User: The target is a helix-turn-helix transcriptional regulator from Actinomycetes.

Target sequence: MADEEAPWTVVEVARRLGVTEATVRSYRWRGVLPPASYIGRTPVWDPSIIEEWIRSRPGRGAGGGPKRRG

Starting nanobody: EVQLQESGGGLVQAGGSLRLSCAASGRTSSIDDVGWFRQAPGKEREFVAEIPWDDGLTYYADSVKGRFTISRDNAKNTVYLQMNSLKPEDTAVYYCAAADSSDYNQRYWGQGTQVTVSS

Expert: All the structures and outcomes here are computed predictions, not laboratory measurements.

User: Numbering each chain sequentially, what does D33E/V34G/S101R do to the nanobody?

Expert: D33 and V34 lie in CDR1 and S101 in CDR3, with no contacts to assign because the starting design has no reliable placement on the target. Predicted affinity increases, and this mutant becomes the current lead. E33 forms a salt bridge with target R28 and rests against target W29, which G34 just grazes. R101 sits near the like charge of target R41. The longer acid may help by reaching R28, but no mutation can be credited alone.

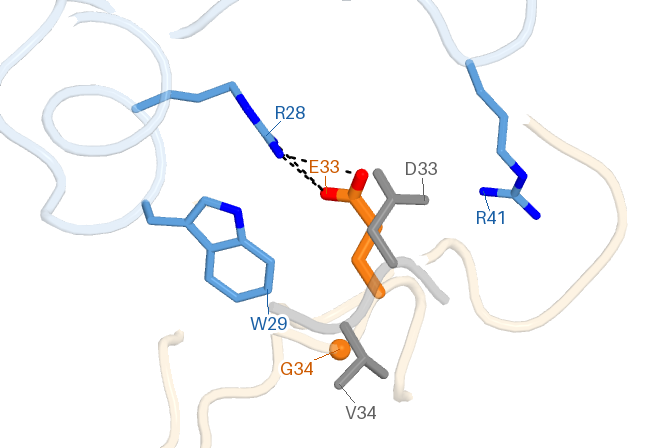
D33E/V34G is shown near target R28, W29 and R41, with old side chains gray, new ones orange and target residues blue. Only one of the repeated predictions is pictured each time, with dashes for its possible hydrogen bonds; some don't hold up in repeat predictions, and the text doesn't count them.

User: What about Y104D?

Expert: Y104, in CDR3, has no consistent contact with the target. The mutation is computed to be unfavorable and is dropped. The nanobody no longer settles into a clear position, which the contacts do not explain.

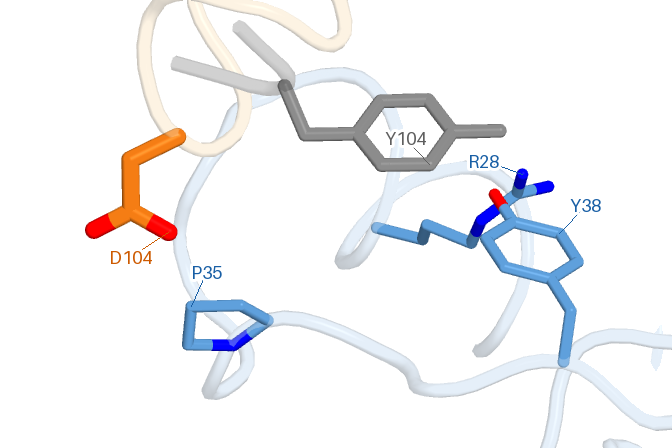
Y104D is shown with target R28, P35 and Y38.

User: How does E33Q fare?

Expert: E33 pairs with target R28 and lies against W29. Predicted affinity decreases, so glutamate stays. The mutant cannot be placed reliably. Glutamine keeps nearly the same shape but lacks the charge, suggesting that attraction to R28 matters here.

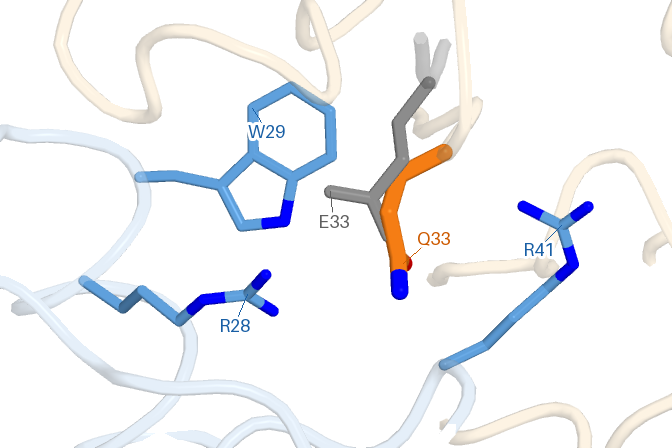
E33Q appears beside target R28, W29 and R41.

User: What happens with R107Y?

Expert: R107 in CDR3 hydrogen-bonds to the backbone of target R28 and W29 and leans on W29, despite R28's nearby positive charge. The mutant is far inferior by the score and is set aside. No dependable binding geometry emerges. A broad, rigid ring may fit poorly beside W29, so the lost hydrogen bonds need not be the cause.

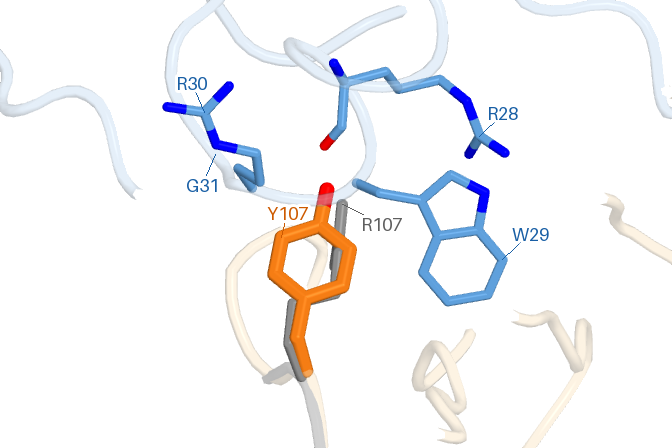
R107Y is overlaid on the current lead's pose near target R28, W29, R30 and G31.

User: And Y59F/R101N/Y104K?

Expert: Y59 in CDR2 lies against target R25, R101 is near target R41, and Y104 has no regular partner. Predicted affinity is about unchanged, and the current lead stays. F59 still meets R25, while N101 and K104 make no lasting contacts. The hydroxyl of Y59 seems dispensable, at least in this combination.

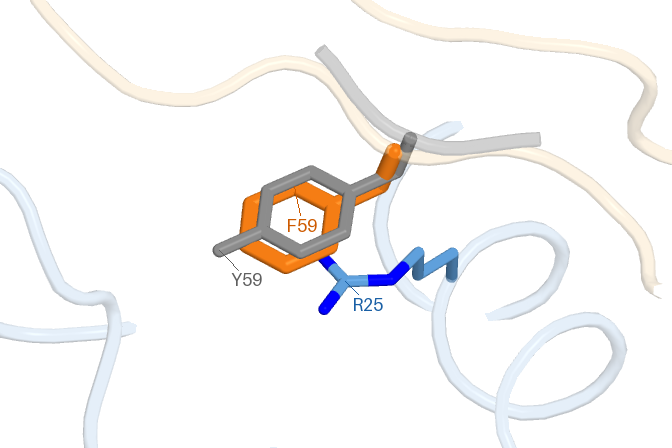
Y59F is drawn with target R25.

User: What does G35L/A99P/R107E do?

Expert: G35 in CDR1 brushes target W29, while A99 and R107 in CDR3 press against it. R107 also bonds to the backbone of target R28 and W29. The combination is predicted to be very harmful and is discarded. Its placement is uncertain. Leucine could crowd W29, proline could distort the loop, or the charge reversal could be responsible, and these effects cannot be separated.

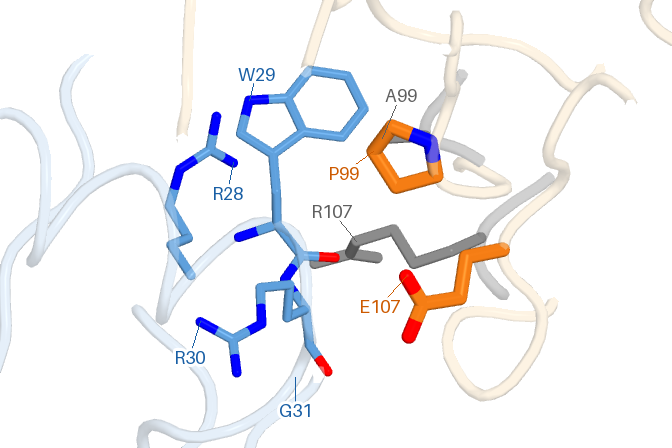
A99P/R107E is overlaid on the current lead's pose near target R28, W29, R30 and G31.

User: How does Y59L compare?

Expert: The Y59 ring rests on target R25. Leucine is inferior by the score, so tyrosine remains. There is no well-defined complex to inspect. An aromatic face or a polar group can engage arginine's flat, charged tip, and leucine may fall short because it offers neither.

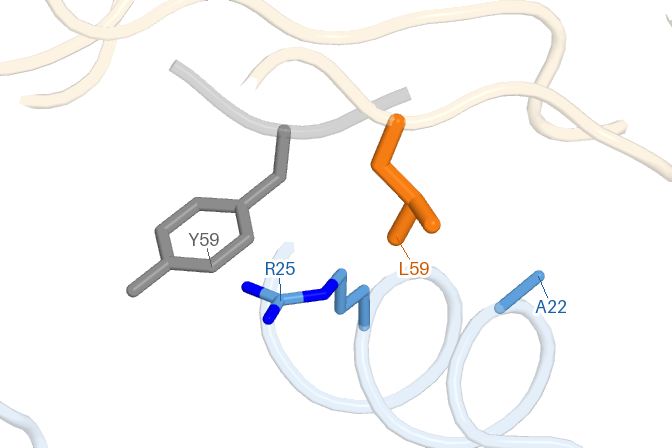
Y59L is shown with target A22 and R25.

User: What about G35I/R101W/Y104F?

Expert: G35 lightly touches target W29, R101 neighbors target R41, and Y104 lacks a steady contact. This set is computed to be unfavorable and is not kept. The prediction finds no convincing arrangement. Added bulk at 35 or 101 might obstruct the approach, though neither change is isolated.

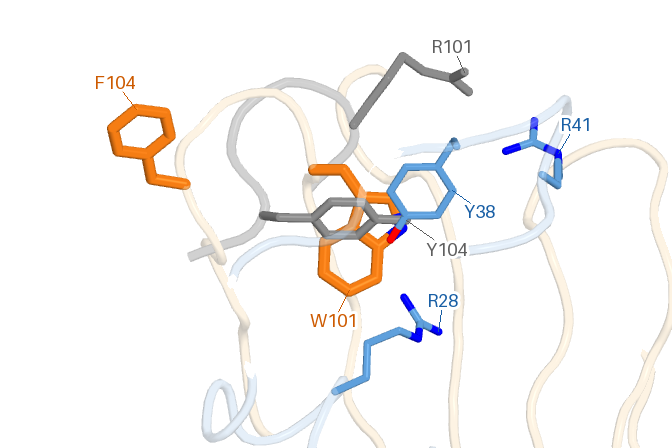
R101W/Y104F is superimposed on the current lead's pose with target R28, Y38 and R41.

User: What comes of P52G/D54M/Y59N?

Expert: All three are in CDR2. P52 grazes target R41, D54 forms a salt bridge with it, and Y59 contacts target R25. The set is predicted to be harmless but brings no gain, so the current lead stands.

G52 and M54 have no stable contacts, while N59 lies against R25 and hydrogen-bonds to it. Binder D55 gains a salt bridge to R41 as D32 loses one, and R101 no longer sits close to that arginine. Against target W29, binder W109 gains packing and E50 loses it. These exchanges may roughly cancel.

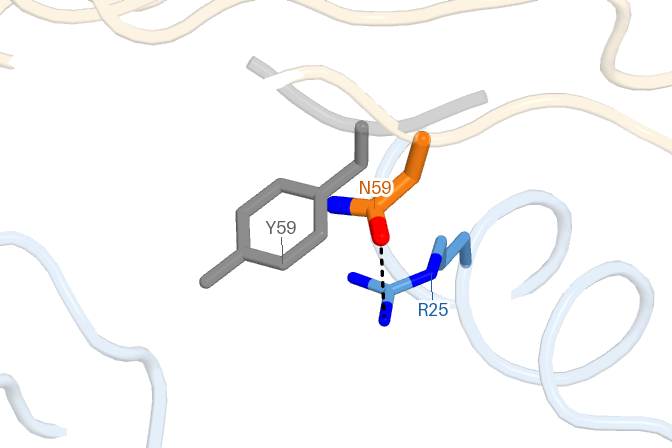
Y59N appears with target R25.

User: What is the effect of A99M?

Expert: A99 sits against target W29. Methionine is predicted to be helpful, making this mutant the current lead. M99 reaches both R28 and W29 on the target, although binder D32 loses its salt bridge to target R41. The longer, flexible side chain probably fills space that alanine leaves empty.

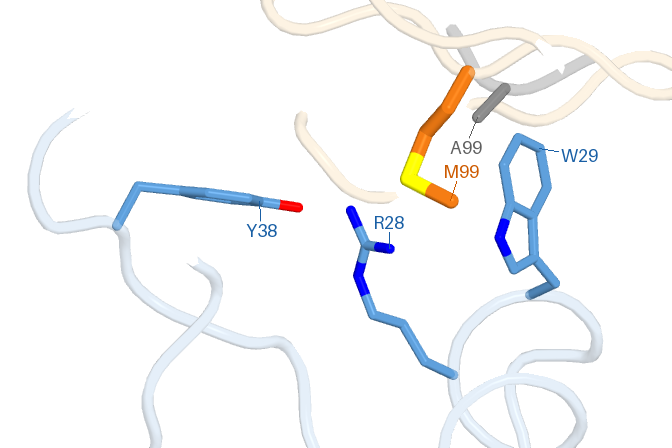
A99M is shown among target R28, W29 and Y38.

User: And E33K/E50P/Y59I?

Expert: E33 pairs with target R28 and touches W29. E50 in CDR2 forms salt bridges with target R25 and R28, and both hydrogen-bonds to W29 and lies against it. Y59 contacts R25. Predicted affinity decreases sharply, and none of these is kept. The nanobody has no reliable placement. Removing two acids and adding a lysine opposite arginines probably spoils the charge match, though proline and isoleucine may cause trouble of their own.

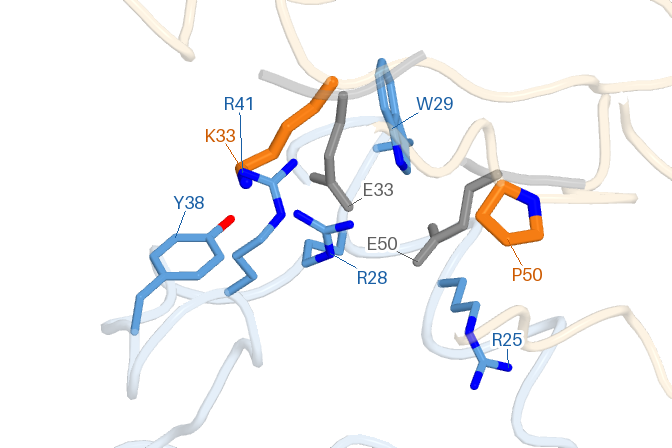
E33K/E50P is drawn with target R25, R28, W29, Y38 and R41.

User: How does R107V fare?

Expert: R107 still bonds to the backbone of target R28 and W29 and leans on W29. The mutant is about level by the score, so the current lead keeps arginine. V107 loses the hydrogen bonds but holds the W29 contact, and framework F37 gains contact with target R30. A compact nonpolar side chain apparently suffices where tyrosine is poorly tolerated.

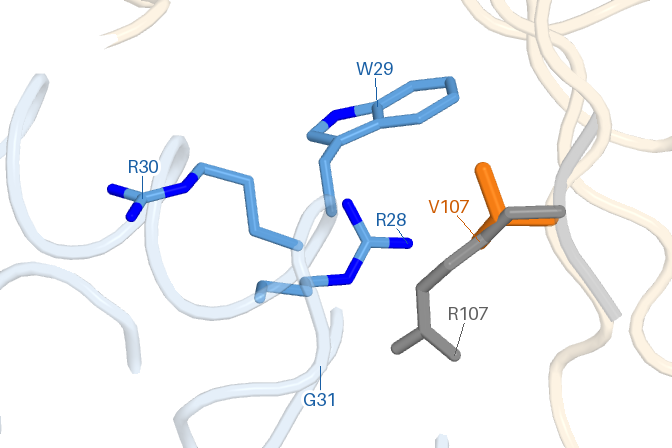
R107V is shown near target R28, W29, R30 and G31.

User: What does N105Q do?

Expert: N105 in CDR3 only skims target P35. The mutation is computed to be favorable and joins the current lead. Q105 hydrogen-bonds to the backbone of target A36, plausibly because the extra methylene extends the amide's reach. At target R41, binder D32 gains a salt bridge and a backbone hydrogen bond, while D55 loses a backbone hydrogen bond.

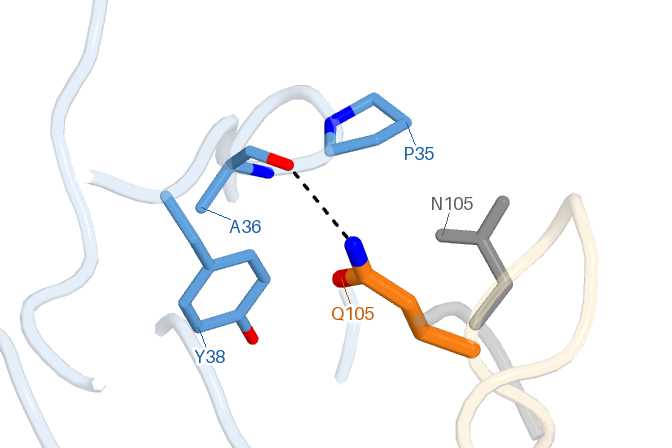
N105Q appears with target P35, A36 and Y38.

User: What happens with P52D/W53L/D54A?

Expert: In CDR2, P52 and W53 brush target R41, and D54 forms a salt bridge with it. The mutant is superior by the score and becomes the current lead. D52 now lies against R41 and supplies the salt bridge, A54 grazes it, and L53 has no consistent partner.

Binder R101 gains contact with target Y38 and a hydrogen bond to the R41 backbone, and Q105 settles against target P35. Binder D32 loses its backbone hydrogen bond to R41, and E50 its salt bridge to target R28. Position 52 may be a better place for the acid, but the three mutations share the result.

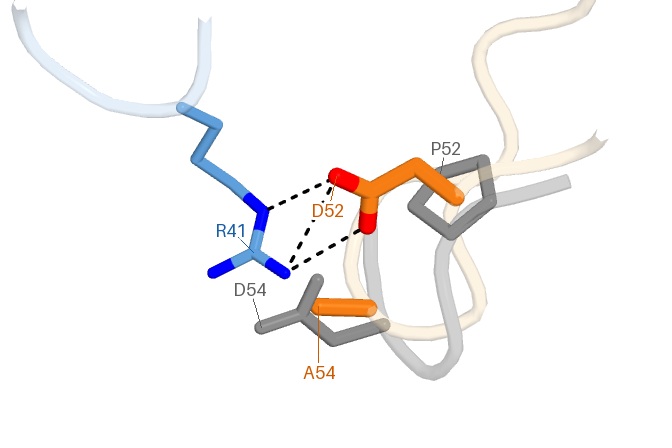
P52D/D54A is shown around target R41.

User: What about R101Q?

Expert: R101 rests on target Y38 and bonds to the backbone of target R41, close to its positive charge. The change is computed to be about neutral, so arginine stays. Q101 keeps only the Y38 contact. Relief from repulsion may offset the lost hydrogen bond.

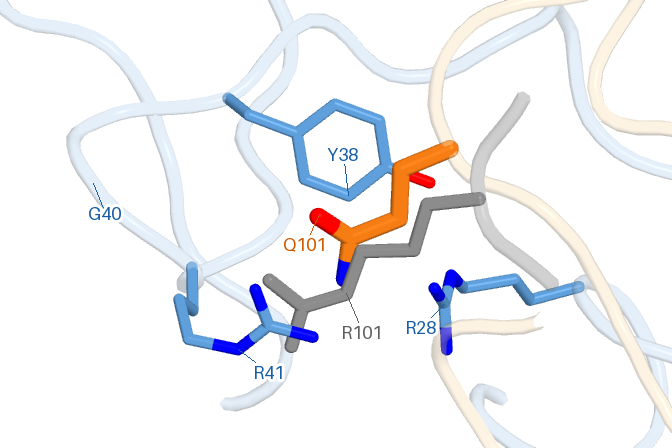
R101Q is drawn with target R28, Y38, G40 and R41.

User: How does D32E/D103P/R107V compare?

Expert: In the current lead, D32 of CDR1 only grazes target R41, and D103 of CDR3 has no steady contact. R107 touches target W29 and bonds to the backbone of R28 and W29. Predicted affinity increases, and all three mutations are carried forward.

E32 forms a salt bridge with R41, P103 has no regular partner, and V107 rests on W29. Binder Q105 gives up its packing against target P35 and bonds to the R28 backbone, while W109 meets target R30. Since R107V alone is neutral in an earlier background, the longer acid at 32 is a plausible contributor, but proline or the combination could also matter.

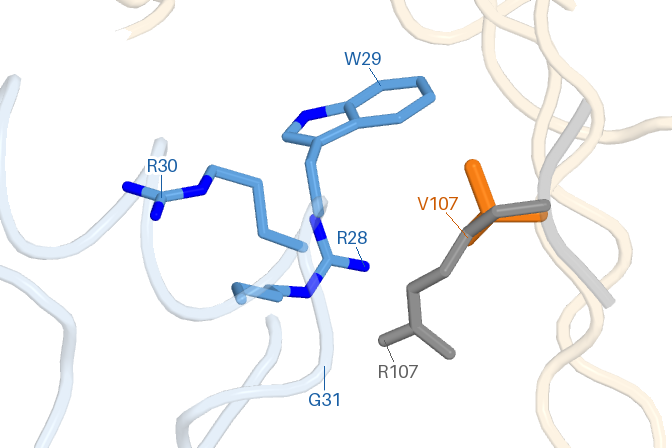
R107V appears beside target R28, W29, R30 and G31.

User: Which design is best overall, and what does this target want?

Expert: The best is that last mutant: EVQLQESGGGLVQAGGSLRLSCAASGRTSSIEEGGWFRQAPGKEREFVAEIDLADGLTYYADSVKGRFTISRDNAKNTVYLQMNSLKPEDTAVYYCAAMDRSPYQQVYWGQGTQVTVSS

It is far superior to the start by the score, and its interface is predicted with confidence.

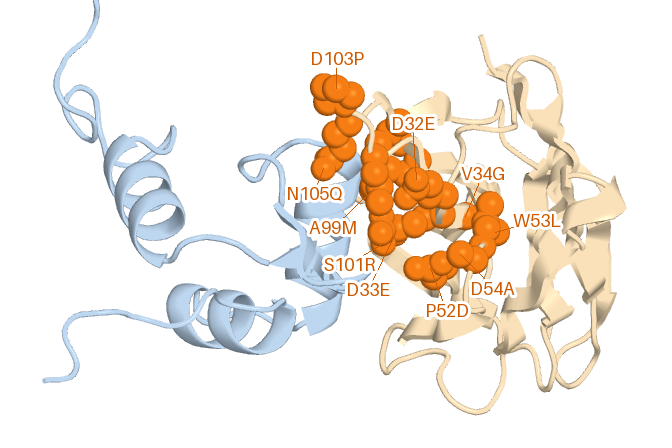
The final complex shows the target in pale blue and the binder in pale orange, with side chains that differ from the start as orange spheres.

The predictions favor acids facing the target's arginines: binder E33 for R28, E50 for R25, and E32 and D52 for R41. They also favor close nonpolar packing around target W29, supplied by binder A97, M99 and V107 together with framework F37 and F47. Those two rings and binder W109 cover more of the same target helix.

Binder position 59 suits an aromatic ring against target R25, or possibly a hydrogen-bonding asparagine. Glutamine at 105 reaches the target backbone, arginine or glutamine at 101 can rest on target Y38, and 107 accepts arginine or valine.

The predictions disfavor neutralizing E33, as well as leucine at 59, aspartate at 104 and especially tyrosine at 107. Bulky residues at 35, proline at 50 or 99, and charge reversals at 33 or 107 also look risky, though they appear only alongside other mutations.